Interviewer: The target is a four helix bundle protein from Flavobacteriales: MKRFDLEERLIDFAANVILFTNHVEKSYAGNHLTGQIIRSSTSPALNYGEAQSAESNKDFVHKMGICLKELRETNNCLKIIERANLHSNSKILDQLKLEANELISIFVASIKTAKKNAEKK

The starting binder is a nanobody: QLQLVESGGGLVQAGGSMRLSCAASGSIGNYRMGWHRQAPGKQRELVAAIYILVETYDDSVKGRFTISRDNTKNTVYLQMNSLKVEDTAVYYCARRSYGSSGGYDYWGQGTQVTVSS

Computed backbone of the complex, before any changes:
Amino acid sequence: MKRFDLEERLIDFAANVILFTNHVEKSYAGNHLTGQIIRSSTSPALNYGEAQSAESNKDFVHKMGICLKELRETNNCLKIIERANLHSNSKILDQLKLEANELISIFVASIKTAKKNAEKK
Amino acid sequence: QLQLVESGGGLVQAGGSMRLSCAASGSIGNYRMGWHRQAPGKQRELVAAIYILVETYDDSVKGRFTISRDNTKNTVYLQMNSLKVEDTAVYYCARRSYGSSGGYDYWGQGTQVTVSS
């Protein structure tokens, strides 16, 4: 049985970010950040399967690193939206920042473990 | 250890409404929370789930049931409208913990919903 809990969580995170963009101001800055955050928040879900199909620890670390980069970009984009006052729902924004941080921690831990396993060879 | 306690079940006539509550002994914040049900002789099935803004529903309850949550009360709700005899089941609240290793699930003891014609 495939382990898809993390993939499902990434899909749900992306969906939640997309729904949150309804609370982002429709200005040049708001529209630009909406476009950026949709791309960065969806990328981890779309690419996670490639990381799970990796043929080596080095390949796995690289592919997981791409997902981690995108999650960090998403979290920074949420912070920019917050500090520029481009949103109308601080409760949801706070929940998304918390979730982004939890996902980041999962990927950091997974990469750290993969690197330790490579060092034991 | 998280505890989940369901309430609000009982007997209701078909076409009626009922609201179930699930009180959690701890934070339900980011976690995916769900209502499942088990009819006599059947497998337990997902009815509805909520995760931040995302709501999912079994096709048999779409348009009739609404899941919601109140994180300040650590409580999840299931509003059930236009109830049918087929909705008769024990309803369970559950918390799904996400993780690459298949996280842990927590379940309540369930509440009986009986829909009479």
């Amino acid at each position: 049985m495939k382990r898809f809990d993390l993939e499902e969580r990434l899909i749900d995170f992306a969906a939640n970010v997309i729904l949150f963009t309804n609370h982002v101001e429709k200005s040049y800055a708001g529209n630009h950040l909406t476009g950026q955050i949709i791309r960065s928040s969806t990328s981890p879900a779309l690419n996670y399967g490639e990381a799970q199909s990796a043929e080596s620890n080095k390949d796995f670390v690289h592919k997981m690193g791409i997902c981690l980069k995108e999650l960090r970009e998403t979290n920074n984009c949420l912070k920019i939206i917050e500090r520029a006052n481009l949103h109308s729902n601080s409760k949801i924004l706070d929940q998304l920042k918390l979730e982004a941080n939890e996902l980041i921690s999962i990927f950091v831990a997974s990469i750290k473990t993969a690197k330790k396993n490579a060092e034991k060879k | 250890q998280l505890q989940l306690v369901e309430s609000g079940g009982g007997l209701v006539q078909a076409g009626g409404s009922m609201r179930l509550s699930c009180a959690a002994s701890g934070s339900i914040g980011n976690y995916r929370m769900g209502w499942h049900r088990q009819a006599p002789g059947k497998q337990r099935e997902l009815v509805a789930a909520i995760y931040i803004l995302v709501e999912t529903y079994d096709d048999s309850v779409k348009g009739r049931f609404t899941i919601s949550r109140d994180n300040t009360k650590n409580t999840v709700y299931l509003q059930m409208n236009s109830l049918k005899v087929e909705d008769t089941a024990v309803y369970y609240c559950a918390r799904r913990s996400y993780g690459s290793s298949g996280g842990y699930d927590y379940w309540g003891q369930g509440t009986q919903v009986t829909v009479s014609s």

How does it sit?

Designer: Its CDR2 loop lies against the target's helices. Binder Tyr51, Leu53 and Val54 make backbone hydrogen bonds to target Asn16, while Ile52 nestles among target Ile92, Gln95 and Leu96. In CDR1, Asn30 reaches target Glu99, and in CDR3, Arg96 and Tyr98 meet target Asp5 and Arg9. Numbering is sequential, not an antibody scheme. All structures and outcomes here are computed predictions, not measurements.

Interviewer: Tell me whether Ser100Gly improves affinity.

Designer: No, predicted affinity is steady. Neither residue keeps a target contact at this CDR3 position. The starting design remains the reference, our best so far.

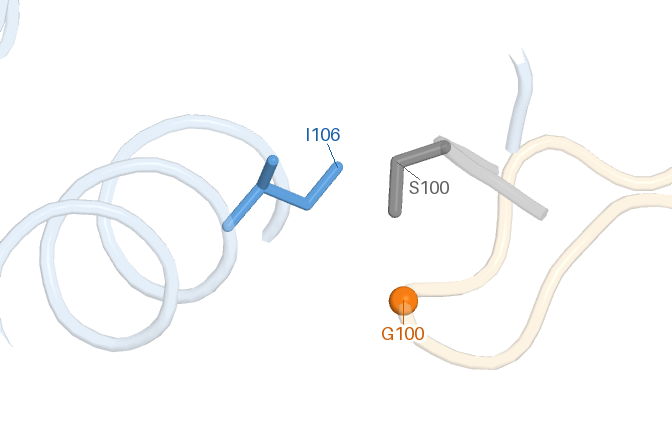
Ser100Gly near target Ile106, with the old side chain gray, the new orange and the target blue. In every panel, a dashed line is a polar contact in that particular model; a bond that most other predictions lack is treated as absent in the text.

Interviewer: True or false: Asn30Ser+Tyr51Ser makes a weaker binder.

Designer: True, it is predicted to be far weaker, with no reliable pose. Both original residues hydrogen bond to target Glu99, and the tyrosine also lies against target Asp12. Serines may be too short to replace them, though I cannot divide the blame.

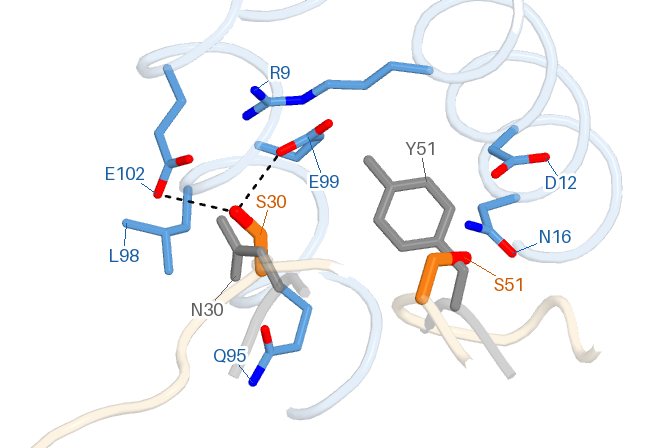
Asn30Ser+Tyr51Ser with target Asp12, Asn16, Leu98 and Glu99.

Interviewer: Is Leu53Tyr+Ser101Asp worse than the reference?

Designer: Yes, modelled binding is far worse, and the placement becomes uncertain. Leu53 fits against target Leu19 and Ile92, where tyrosine may be too bulky. Ser101 only grazes target Arg3, but the added charge could also matter.

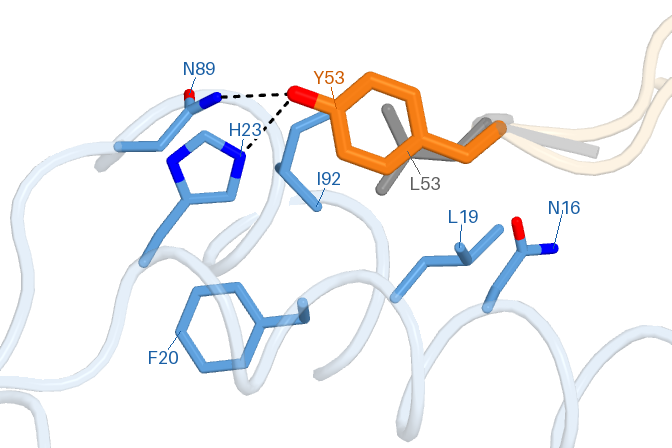
Leu53Tyr with target Asn16, Leu19, Phe20 and Ile92.

Interviewer: Predict the consequence of Arg96Glu for target engagement.

Designer: Probably stronger engagement. The salt bridge to target Asp5 goes, but glutamate rests against target Phe4, and binder Asn71 gains a hydrogen bond to target Gln95. That salt bridge is apparently dispensable. This design becomes the reference.

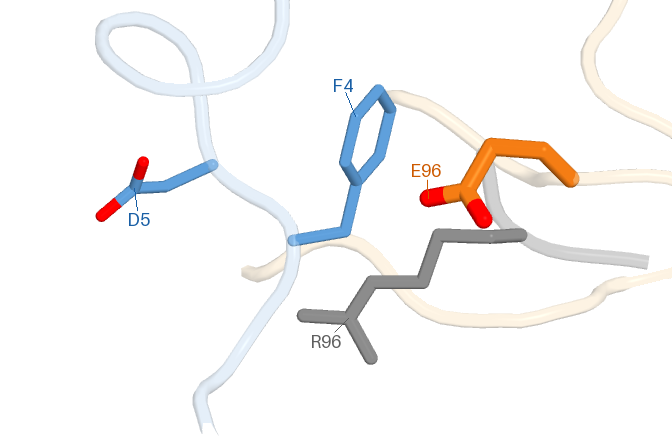
Arg96Glu beside target Phe4 and Asp5.

Interviewer: Does Ile52Val strengthen binding?

Designer: No, predicted binding gets much weaker. Valine, one carbon smaller, still touches target Asn16, Ile92 and Gln95 but no longer reaches Leu96 or Glu99. Binder Leu53 also loses target Phe20. The smaller side chain seems to leave this partly hydrophobic pocket underfilled.

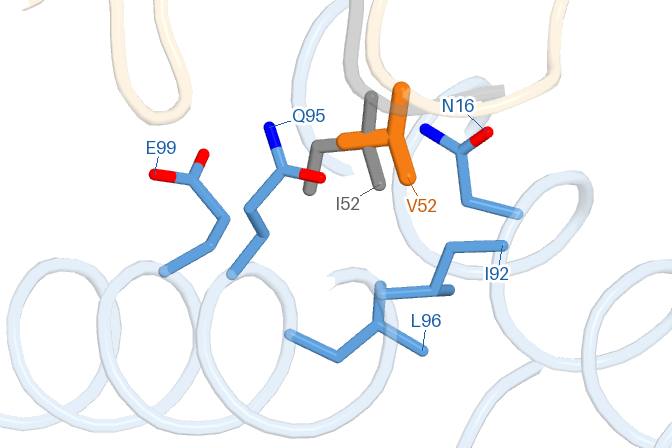
Ile52Val among target Asn16, Ile92, Gln95, Leu96 and Glu99.

Interviewer: Would you expect Tyr51His+Ser100Lys to loosen the hold?

Designer: No, I expect it to tighten. Histidine gives up target Glu99, keeps Asp12 and the backbone bond to Asn16, and adds another hydrogen bond to Asn16. The recently gained contacts of binder Asn71 and Glu96 disappear. Lys100 has no lasting contact, so the compact polar ring is the likelier cause, though it is not isolated. Both substitutions join the reference.

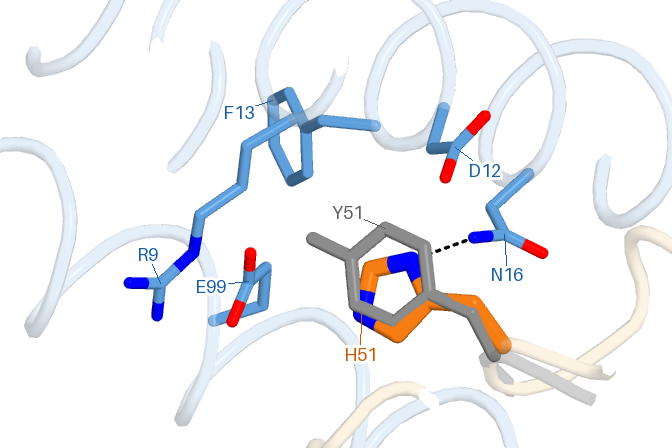
Tyr51His with target Asp12, Asn16 and Glu99.

Interviewer: Tell me whether Val54Pro+Tyr98Phe improves affinity.

Designer: No, predicted affinity drops sharply, and no convincing pose emerges. Val54 touches target Ala15 and bonds to Asn16 through its backbone, which proline could disrupt because it lacks an amide hydrogen. Position 98 also loses its hydroxyl near target Asp5 and Arg9, so either substitution could contribute.

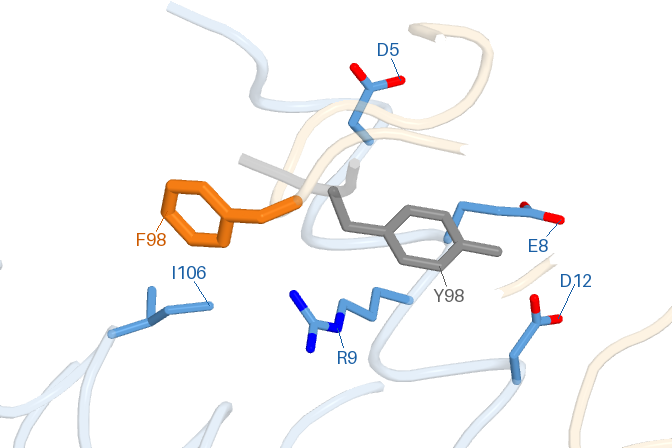
Tyr98Phe laid onto the earlier pose, near target Asp5 and Arg9.

Interviewer: True or false: Ser97Ile weakens the binder.

Designer: False; its predicted binding barely shifts. Serine has no stable contact here, and isoleucine just brushes target Phe4. Binder Asn30, Leu46 and His51 gain contacts with target Glu102, Met1 and Phe4 respectively, without evident benefit. Serine stays.

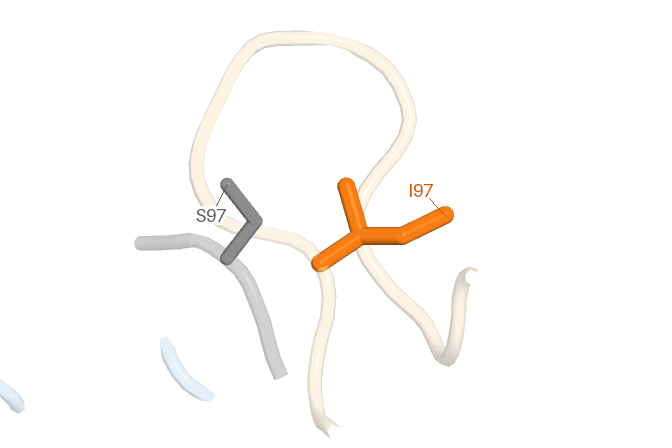
Ser97Ile, with no target residue close enough to draw.

Interviewer: Does Tyr98Pro leave it a worse binder than the reference?

Designer: No, it is predicted to bind better. Proline keeps tyrosine's contacts with target Asp5 and Arg9, adding Phe4 and a backbone hydrogen bond to Arg9. Binder Tyr31 now bonds to target Glu102, and Glu96 regains target Phe4. Proline's rigid ring may hold CDR3 in a shape that suits this surface. It is carried forward.

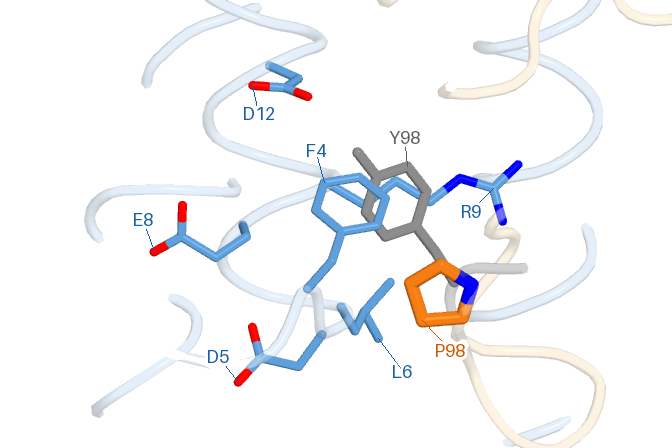
Tyr98Pro against target Phe4, Asp5 and Arg9.

Interviewer: Predict the consequence of Asn30His+Gly99Ile.

Designer: Probably weaker engagement. Histidine touches more of the helix, but its hydrogen bond goes to target Glu102 instead of Glu99. Position 99 scarcely meets the target either way. Binder Ser97 loses a hydrogen bond to target Arg9 and Lys100 leaves target Ile106, suggesting a disturbed CDR3. A new salt bridge from binder Arg32 to target Asp12 does not compensate.

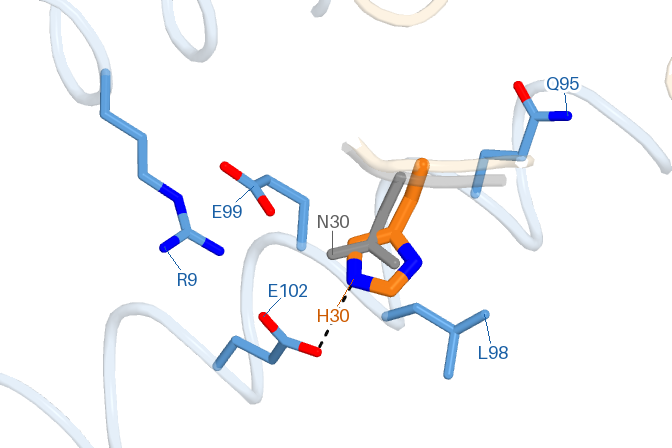
Asn30His with target Gln95, Leu98, Glu99 and Glu102.

Interviewer: Does Tyr104Ile strengthen binding?

Designer: No, computed binding gets weaker. Neither residue steadily touches the target, yet binder Tyr31 and Ser97 lose their bonds to target Glu102 and Arg9, while the Arg32 salt bridge appears. The tyrosine may support the loop from within the nanobody.

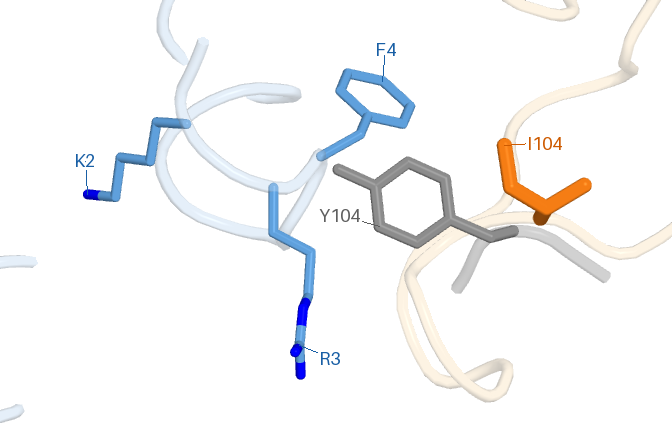
Tyr104Ile near target Lys2, Arg3 and Phe4.

Interviewer: Would you expect Leu53Ile to loosen the hold?

Designer: No, the predicted hold is about the same. Isoleucine preserves the backbone bond to target Asn16 and the packing with Leu19 and Ile92. It adds target Phe20, while binder Ile52 loses target Ile92. This greasy patch seems to accept either isomer, and the reference keeps leucine.

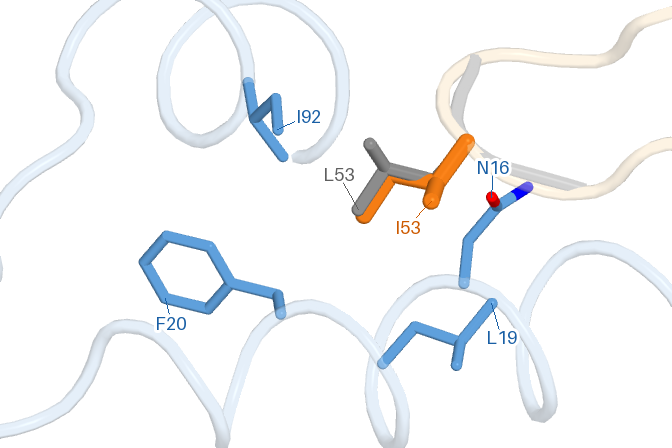
Leu53Ile with target Asn16, Leu19, Phe20 and Ile92.

Interviewer: Tell me whether Asn30Gly+Gly99Leu improves affinity.

Designer: No, predicted affinity falls steeply. Glycine gives up asparagine's grip on target Leu98 and Glu99 and merely skims Gln95, while Leu99 finds no steady partner. Binder Tyr31 and Ser97 again lose their bonds as the Arg32 bridge forms. Both the missing amide and a less flexible position 99 could be responsible.

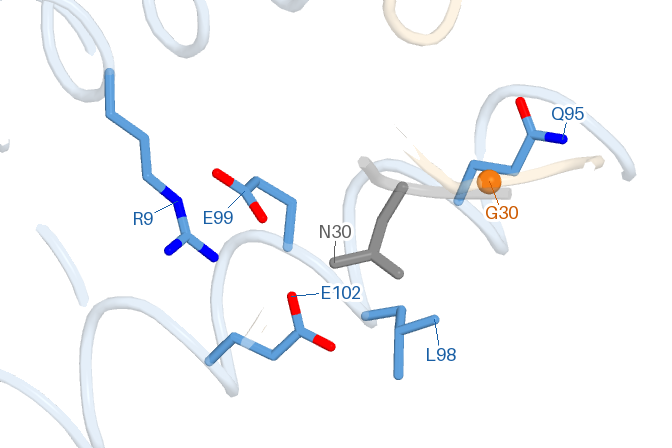
Asn30Gly with target Gln95, Leu98 and Glu99.

Interviewer: True or false: Gly103Ala makes a weaker binder.

Designer: True, much weaker in the prediction. Neither residue holds the target, but the pose shifts. Binder Tyr31 leaves target Glu102 and Asn30 loses its packing against target Glu99, despite new hydrogen bonds from binder His51, Asn71 and Ser101. Glycine may allow a backbone shape that alanine resists.

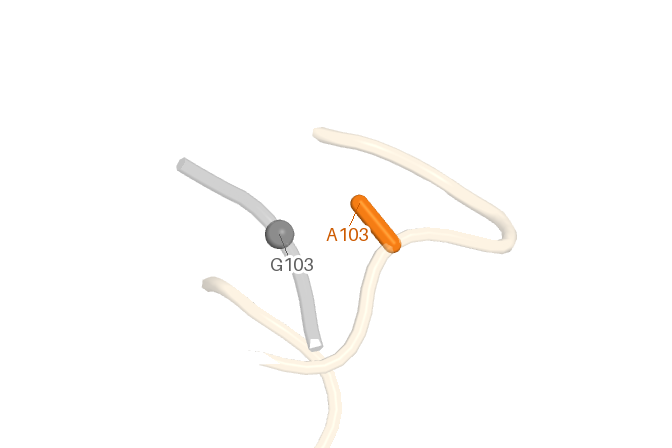
Gly103Ala, with the old binder laid onto the new pose and no target residue close enough to draw.

Interviewer: Is Glu96Phe worse than the reference?

Designer: Yes, it is predicted to bind worse. Both residues lie against target Phe4, so the aromatic ring gains no new partner. The Arg32 bridge again replaces the bonds from binder Tyr31 and Ser97, perhaps because the extra bulk displaces the loops.

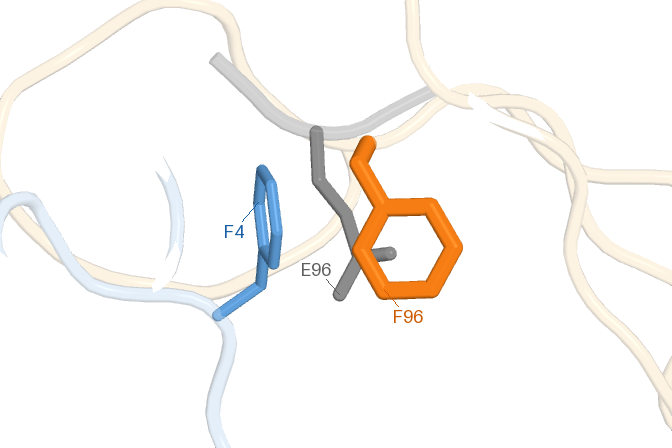
Glu96Phe beside target Phe4.

Interviewer: Predict what Pro98Arg+Lys100Ser does to engagement.

Designer: It probably weakens. Arginine forms a salt bridge with target Glu102, but brings positive charge close to target Arg9 and loses proline's backbone bond there, along with Phe4 and Asp5. Serine trades target Ile106 for a glancing touch on Asp5. Binder Tyr31 and Ser97 lose their bonds too, although Arg32 and His51 gain contacts. Repulsion and a looser loop are both plausible causes.

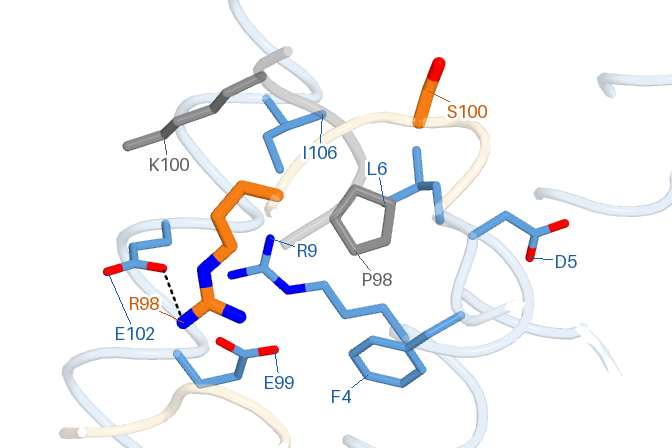
Pro98Arg+Lys100Ser with target Phe4, Asp5, Arg9, Glu102 and Ile106.

Interviewer: Does Ile52Leu+Tyr104Asn strengthen binding?

Designer: No, modelled binding gets weaker. Leucine keeps target Asn16, Gln95 and Leu96 but misses Ile92, and binder Lys100 slips off target Ile106. Position 104 still has no steady contact, but replacing that tyrosine alone also hurts, so leucine's different branching need not be the cause.

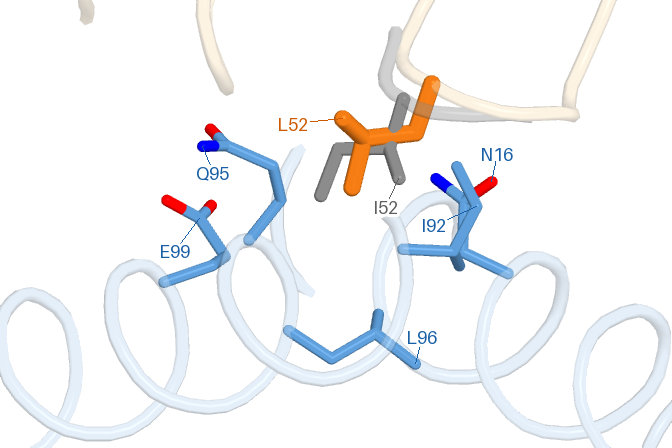
Ile52Leu among target Asn16, Ile92, Gln95 and Leu96.

Interviewer: Would you expect Ile52Tyr to loosen the hold?

Designer: Yes, I expect it to loosen greatly, leaving no dependable pose. Isoleucine fits between target Asn16, Ile92, Gln95 and Leu96, a space probably too tight for a large ring with a polar tip.

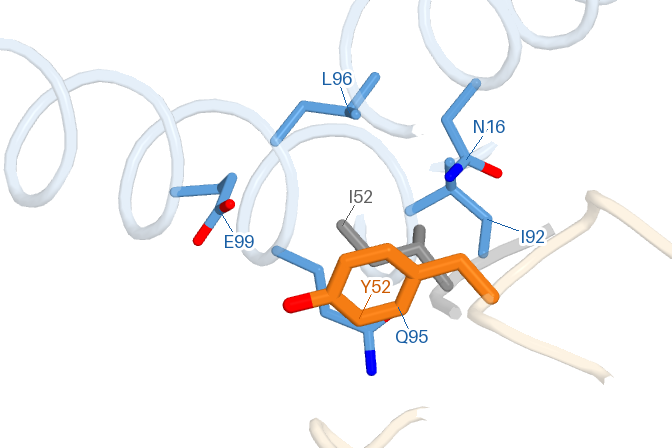
Ile52Tyr with target Asn16, Ile92, Gln95 and Leu96.

Interviewer: Tell me whether Leu53Gln+Glu96Ile improves affinity.

Designer: No, predicted affinity drops a long way. Glutamine keeps leucine's contacts and even adds a hydrogen bond to the backbone of target Asn16, but sets a polar amide against Leu19 and Ile92. Ile96 still touches target Phe4, while binder Pro98 loses it and Ser97 loses its bond to target Arg9. Burying the amide may be costly, though the two effects cannot be separated.

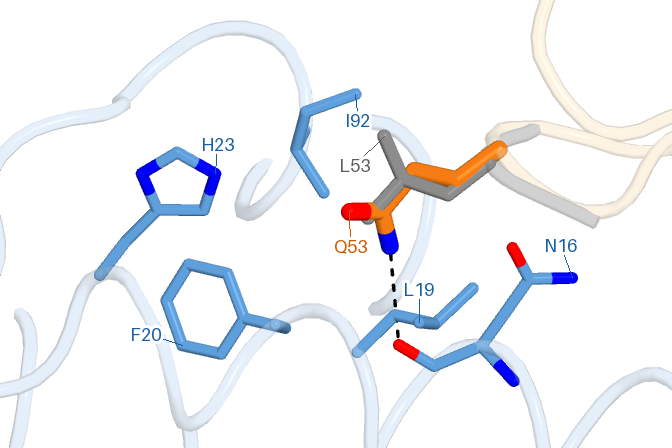
Leu53Gln with target Asn16, Leu19, Phe20 and Ile92.

Interviewer: Which design is best overall?

Designer: The one carrying Tyr51His+Arg96Glu+Tyr98Pro+Ser100Lys. It is predicted to bind far better than the start, with a confidently modelled interface.

Its sequence is: QLQLVESGGGLVQAGGSMRLSCAASGSIGNYRMGWHRQAPGKQRELVAAIHILVETYDDSVKGRFTISRDNTKNTVYLQMNSLKVEDTAVYYCARESPGKSGGYDYWGQGTQVTVSS

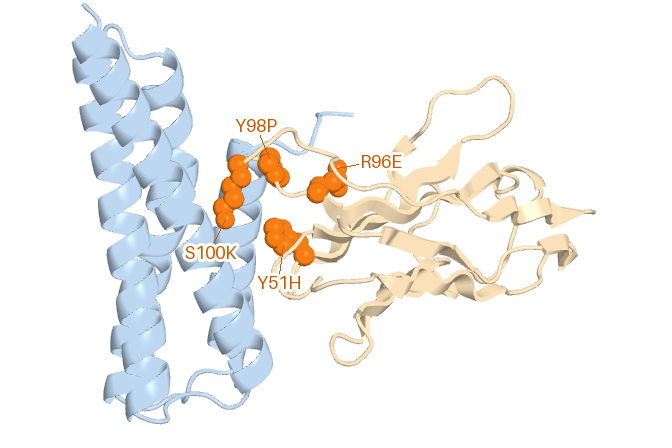
The final complex, with the target pale blue, the binder pale orange and the substituted side chains as orange spheres.

Interviewer: What does this target want from a binder?

Designer: The predictions favor a CDR2 whose backbone bonds to target Asn16 from positions 51, 53 and 54. Position 52 prefers isoleucine, and 53 takes leucine or isoleucine against target Leu19 and Ile92. In the best design, His51 hydrogen bonds to target Asp12 and Val54 covers target Ala15.

Around that core, they favor polar side chains in CDR1, with Asn30 and Tyr31 bonding to target Glu99 and Glu102. In CDR3, they favor Glu96 against target Phe4 and a compact, rigid Pro98, which joins Ser97 in bonding to target Arg9, while Lys100 rests on target Ile106.

They argue against shrinking or enlarging position 52, an aromatic ring at 96, and replacing Gly103 or Tyr104, even though those two make no steady contact. Paired substitutions also cast doubt on bulky or polar residues at 53, proline at 54, arginine at 98, and replacing Asn30 or Gly99. An added salt bridge is no guarantee either: every design that gains the one from binder Arg32 to target Asp12 loses other contacts and is predicted to bind worse.